The surface that this nanobody covers on its target, a STAS domain-containing protein from Magnetospirillum, is built almost entirely from helices, with a small contribution from a loop. It presents a mixture of hydrophobic, polar and charged side chains. Nothing here is measured in a laboratory: the structures are computed, and each effect is called from how a prediction model rates the interface.

The target sequence is: MQYKVQNDGNIALVVLEGQLDFSANDTFEKLLDTLKSSKPAKLVFDLSGLTTIDSVGLGLLYIASEDLQGVPVVLRNPQGYVARLLDLTDASKMFQIERM

The starting nanobody (VHH) sequence is: QVQLVESGGGSAQPGGSLRLSCAVSGSILFVINLGWFRQAPGKQRELVARISVMDGETNYADSVKGRFTISRDNGWNTVYLQSNSLKPEDSAVYYCNVEAWVRGRRSEQDYWGQGTQVTVSS

Modelled complex:
Amino acid sequence: MQYKVQNDGNIALVVLEGQLDFSANDTFEKLLDTLKSSKPAKLVFDLSGLTTIDSVGLGLLYIASEDLQGVPVVLRNPQGYVARLLDLTDASKMFQIERM
Amino acid sequence: QVQLVESGGGSAQPGGSLRLSCAVSGSILFVINLGWFRQAPGKQRELVARISVMDGETNYADSVKGRFTISRDNGWNTVYLQSNSLKPEDSAVYYCNVEAWVRGRRSEQDYWGQGTQVTVSS
Repeated sequence: MQYKVQNDGNIALVVLEGQLDFSANDTFEKLLDTLKSSKPAKLVFDLSGLTTIDSVGLGLLYIASEDLQGVPVVLRNPQGYVARLLDLTDASKMFQIERM
Repeated sequence: QVQLVESGGGSAQPGGSLRLSCAVSGSILFVINLGWFRQAPGKQRELVARISVMDGETNYADSVKGRFTISRDNGWNTVYLQSNSLKPEDSAVYYCNVEAWVRGRRSEQDYWGQGTQVTVSS
């Protein structure tokens, strides 16, 4: 899993690429440390480059929302299998999902 | 918290059928797996059937393949076990199981119902 962080004022835009699964744990933890330091008012994960996500990956996104103490977390532009999996797990009850 | 309530147990004759239901409620963020386990006196608890919410894949114990069918409603609020061609060796306490992510935890958790008795006469 690779990521890029782009800040737009107090909004953190994180572009994710590749696979968000168990193998991403260490990389995602470093990302969370960066996000906690910047203290954004809103966090956006751009999922357009994400090819797979599993239950661990969904759990990592949940941990991000808990660690940022209620900062709104938006999942943007899920594609293909990732979009279907977010629908099957009813992730919109936990995250705001944007499609553009 | 998470609550699981089984129903539909009872007595059956060999060759008969029972439909078990489990109502799932509580502060669940998302469900990974729904399942049925059973435990006969003097035996270990064993998997009977499991369904993955994420990909729809089902798994069955060899002893029930072709006789039992696991299913769920439009989501994860209810899981069913249709138990056909019942045999005396199917007699056990049947437990509903949910593997899920819940608010306030940093890993997935397993939750269990209190069980429902199935008795197939010999």

Residues are numbered sequentially along each chain, not by an antibody scheme. Each mutant is made from, and compared with, the parent sequence, meaning the best design up to that point.

Were the binder to take on D55L, in CDR2, the predicted result would be a large improvement in binding. The starting design has no reliable placement on the target, whereas this mutant settles with Leu55 grazing the target's Tyr81, Arg84 and Leu88. Removing a charge beside these partly hydrophobic neighbours may help, though such light contacts hardly explain the size of the gain. D55L enters the parent sequence.

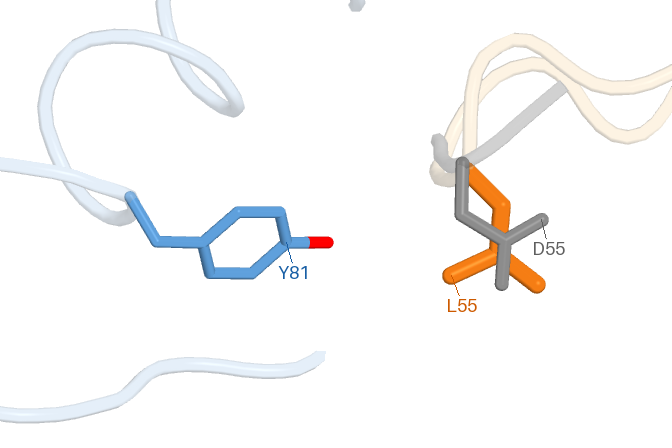
D55L near the target's Tyr81, with the old side chain in gray, the new one in orange and target residues in blue. In every panel, a dashed line is a polar contact in that particular model; the text follows the consensus of the predictions, so the two can differ.

Carrying R103L, in CDR3, the binder forms a modelled interaction far weaker than that of the parent sequence. Arg103 only brushes the target's Glu66 and Met94, yet with leucine the model cannot place the binder reliably. A positive charge near Glu66 may matter more than the slight contact suggests.

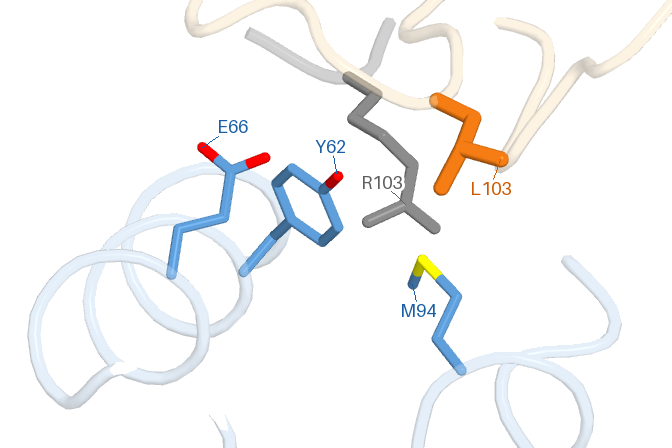
R103L with the target's Tyr62, Glu66 and Met94.

On the model's reading, M54F is a loss for binding. The binder's Met54, in CDR2, rests against the target's Ser55, Leu85 and Thr89 and makes a backbone hydrogen bond to Tyr81. Phenylalanine keeps all of this and also reaches the target's Asp54 and Leu58, so the contacts do not explain the decline. Methionine stays in the parent sequence.

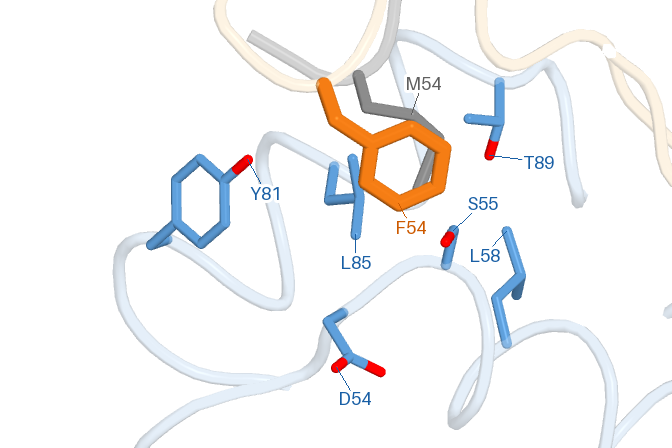
M54F with the target's Asp54, Ser55, Leu58, Tyr81, Leu85 and Thr89.

With E108P in CDR3, the expected result is a large loss of binding. Glu108 has only a glancing contact with the target's Ser55, but the mutant has no dependable binding mode. Proline restricts the backbone and removes its amide hydrogen, so the cause may lie in the shape of the loop.

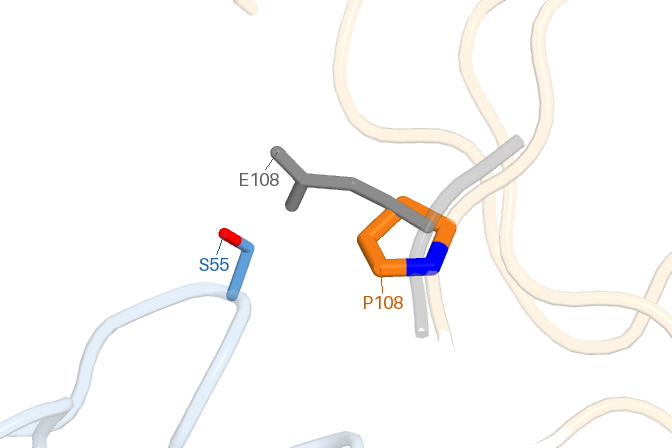
E108P beside the target's Ser55.

Bearing L29V, G104R and R106D, the binder is predicted to hold the target far more weakly than the parent sequence does. Before the edits, Leu29 of CDR1 lies against the target's Tyr62, Gly104 skims Glu66, and Arg106 leans on Ile63 while forming a salt bridge with Asp67. Afterwards the placement is uncertain. An aspartate facing Asp67 could be repelled, but the effects cannot be separated.

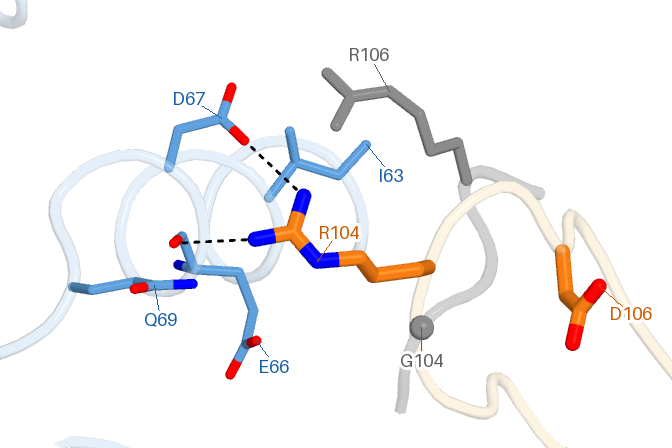
G104R and R106D with the target's Ile63, Glu66, Asp67 and Gln69.

Taken together, F30Y, V53I and G104K are a large computed loss for binding. The binder's Phe30 sits against the target's Ser55, Leu58, Gly59 and Tyr62, while Val53 and Gly104 lie at the fringe, by Leu88 and Glu66 respectively. The mutant finds no firm position. Burying a tyrosine hydroxyl could be costly, although either of the other edits may contribute.

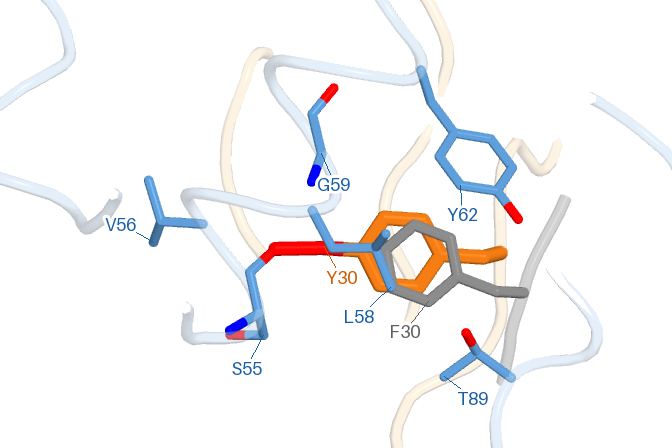
F30Y with the target's Ser55, Val56, Leu58, Gly59, Tyr62 and Thr89.

Were the binder to acquire I32R, G56S and R103Y, predicted binding would fall steeply. Its Ile32 rests on the target's Ser55, its Gly56 just reaches Arg84 and Leu88, and Arg103 lies near Glu66 and Met94. The mutant, which cannot be placed with confidence, puts a long charged group at a packing position and again removes the charge near Glu66. Either could be responsible, as could the loss of glycine's flexibility.

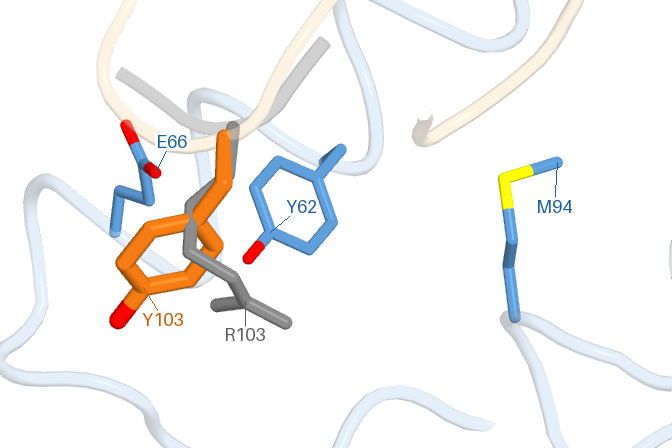
R103Y with the target's Tyr62, Glu66 and Met94.

Carrying W101L, the binder makes a far weaker modelled interaction than the parent sequence. Trp101, in CDR3, covers the target's Gly59 and Ile63, and with leucine no clear pose remains. A helical glycine leaves a shallow hollow that a flat ring can lie over, and a branched aliphatic side chain probably covers it less well.

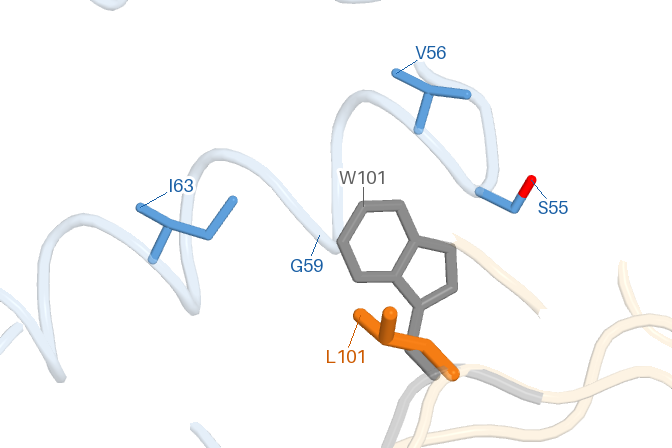
W101L with the target's Ser55, Val56, Gly59 and Ile63.

By the calculation, V31T in CDR1 is a loss for binding. Val31 lightly touches the target's Thr89, whereas threonine keeps no consistent contact. The side chains are nearly the same size, which suggests that exchanging a methyl group for a hydroxyl is what costs.

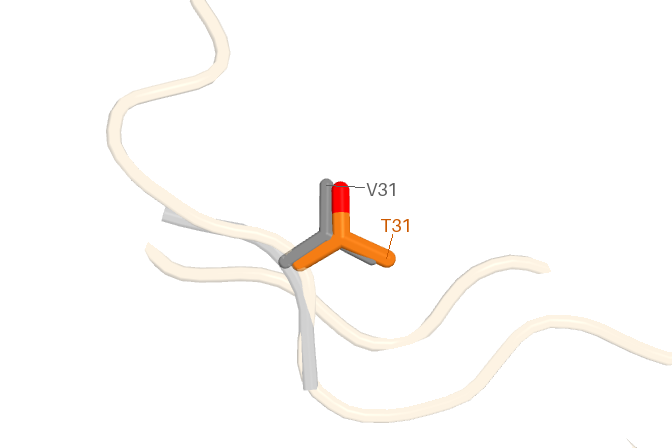
V31T, with no target residue close enough to be drawn.

Should the binder take on F30L alone, the predicted result would be a large loss of binding. The phenylalanine ring spans the target's Ser55, Leu58, Gly59 and Tyr62, and the leucine mutant has no settled orientation. As at position 101, hydrophobicity by itself seems insufficient beside Gly59.

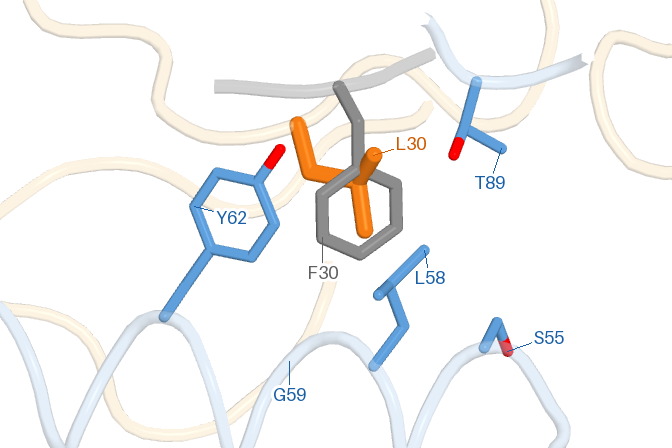
F30L with the target's Ser55, Leu58, Gly59, Tyr62 and Thr89.

With L29Y, R106H and E108L, the computed interaction is far weaker than that of the parent sequence. The edits alter the binder's contacts with the target's Tyr62, with Ile63 and Asp67, and with Ser55, respectively, and the pose becomes uncertain. Histidine, short and mostly neutral, is a poor substitute in a salt bridge, but its share of the loss is unknown.

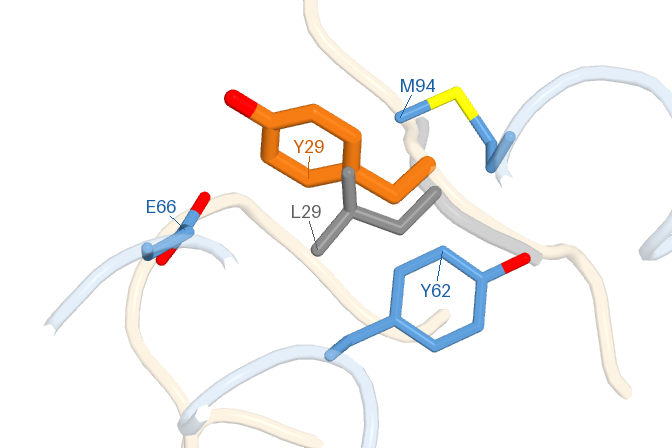
L29Y, with the mutant laid onto the earlier design's pose, beside the target's Tyr62, Glu66 and Met94.

In the prediction, L29T is a large loss for binding. Leu29 lies against the target's Tyr62, and with threonine the binder is no longer reliably docked. A shorter, more polar side chain probably cannot supply the same hydrophobic contact. This makes the earlier shortening to valine suspect too, although that edit is not tested alone.

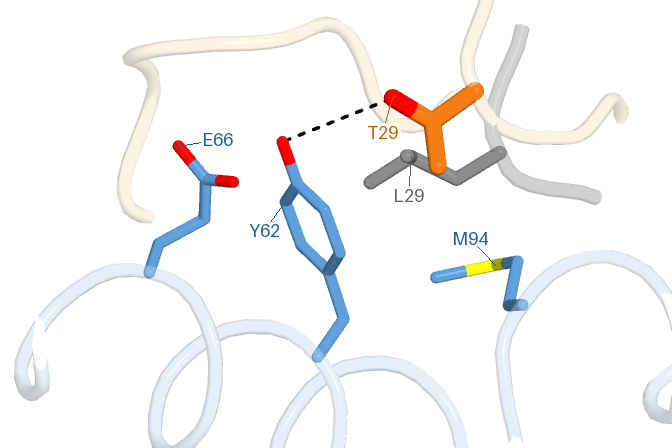
L29T with the target's Tyr62, Glu66 and Met94.

Were the binder to adopt R106M, the expected result would be much poorer binding. Methionine is long and flexible enough to imitate arginine's packing against the target's Ile63, but it cannot pair with Asp67, and the model finds no convincing complex. The positive charge appears to be what counts, consistent with the aspartate and histidine mutants.

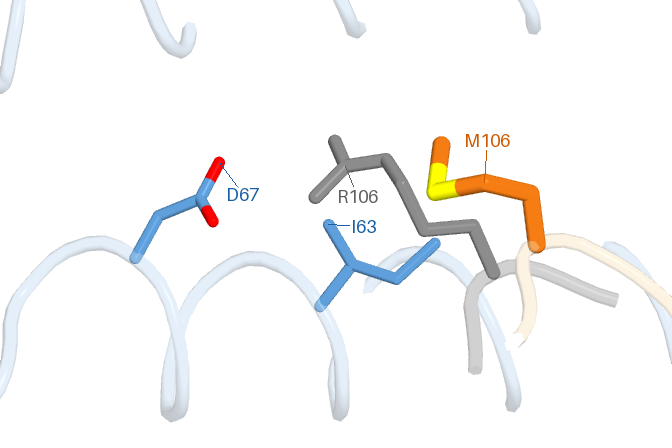
R106M with the target's Ile63 and Asp67.

Carrying L29F, G56V and R106M, the binder is modelled as far weaker than the parent sequence. The edits enlarge the side chain facing the target's Tyr62, add bulk near Arg84 and Leu88, and remove the salt bridge to Asp67. No secure pose results. Since R106M does as much alone, this says little about the other two edits.

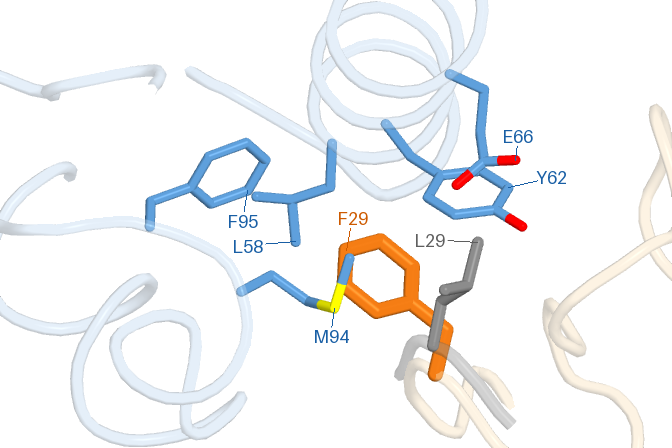
L29F with the target's Leu58, Tyr62, Glu66, Met94 and Phe95.

As the model has it, S52D, M54F and W101F together are a large gain for binding. The binder shifts on the target. In CDR2, Ser52 has no lasting contact, whereas Asp52 hydrogen-bonds to the target's Ser55. Phe54 gives up methionine's contacts with Ser55, Leu85 and Tyr81, keeps Thr89 and gains Leu58, Ala91 and Met94. Phe101 retains tryptophan's hold on Gly59 and Ile63 and adds Val56 and Leu60.

Unedited residues move too: the binder's Leu29 passes from Tyr62 to Ile63 and Glu66, Phe30 trades Ser55 for Met94, and Arg106 leaves Ile63. No single edit can take the credit. M54F alone is unfavorable in the model, so its value may depend on the shifted pose. All three edits join the parent sequence.

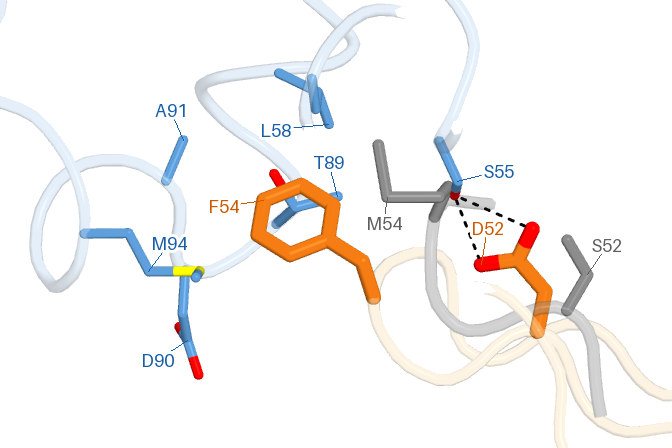
M54F and S52D, with the old binder laid onto the new pose, beside the target's Ser55, Leu58, Thr89, Asp90, Ala91 and Met94.

Were the binder to take on S107R, in CDR3, the predicted result would be an improvement in binding. Ser107 scarcely reaches the target's Asn25. Arginine lies along that residue and forms salt bridges with Asp26 and Glu29, so its length and charge probably recruit an acidic patch that serine cannot use. The edit is carried forward.

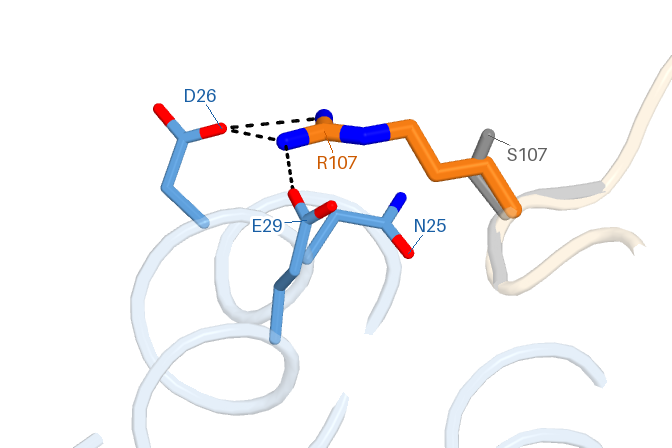
S107R with the target's Asn25, Asp26 and Glu29.

Bearing I32N, F101Y and R103Y, the binder has a far weaker computed interaction than the parent sequence. In the parent, Ile32 rests on the target's Ser55 and Val56, Phe101 covers Val56, Gly59, Leu60 and Ile63, and Arg103 now forms a salt bridge with Glu66. The mutant has no trustworthy placement. Polar groups at the packing positions and the missing charge are all plausible causes.

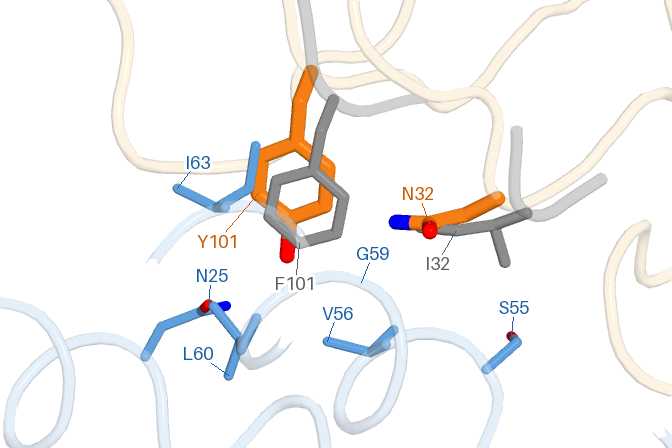
F101Y and I32N with the target's Asn25, Ser55, Val56, Gly59, Leu60 and Ile63.

The best design overall carries S52D, M54F, D55L, W101F and S107R. It is predicted to bind far better than the start, with a confidently modelled interface.

Its sequence is: QVQLVESGGGSAQPGGSLRLSCAVSGSILFVINLGWFRQAPGKQRELVARIDVFLGETNYADSVKGRFTISRDNGWNTVYLQSNSLKPEDSAVYYCNVEAFVRGRRREQDYWGQGTQVTVSS

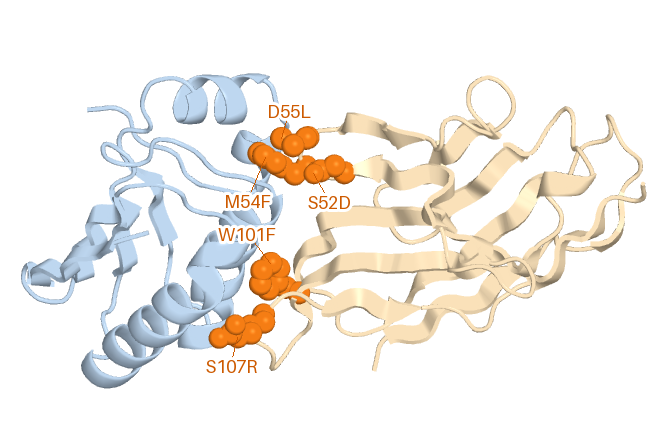
The whole final complex, with the target in pale blue, the binder in pale orange and the side chains that differ from the start as orange spheres.

The predictions favor a hydrophobic centre laid over the target helix running from Ser55 to Ile63. Binder positions 30 and 101 do best with aromatic rings beside the target's Gly59: phenylalanine at both in the final design, with leucine a poor substitute at either. Around them, the binder's Leu29 meets Ile63 and Glu66, Ile32 meets Ser55 and Val56, and Leu55 meets Leu85. Phe54, against the target's Leu58, Thr89 and Ala91, is favored only in company with Phe101 and Asp52, the hydrogen-bond partner of Ser55.

At the acidic rim, the predictions favor arginines in CDR3. Arg103 pairs with the target's Glu66, Arg107 with Asp26 and Glu29, and Arg106 with Asp33 and Asp67, despite the like charge of Lys36 nearby. The binder's Glu108 adds a hydrogen bond to Asn25. The predictions argue against aliphatic or other uncharged replacements at binder positions 103 and 106, threonine at 29 or 31, aspartate at 55 and proline at 108. Edits at 32, 53, 56 and 104 appear only in unfavorable combinations, so their individual effects remain open.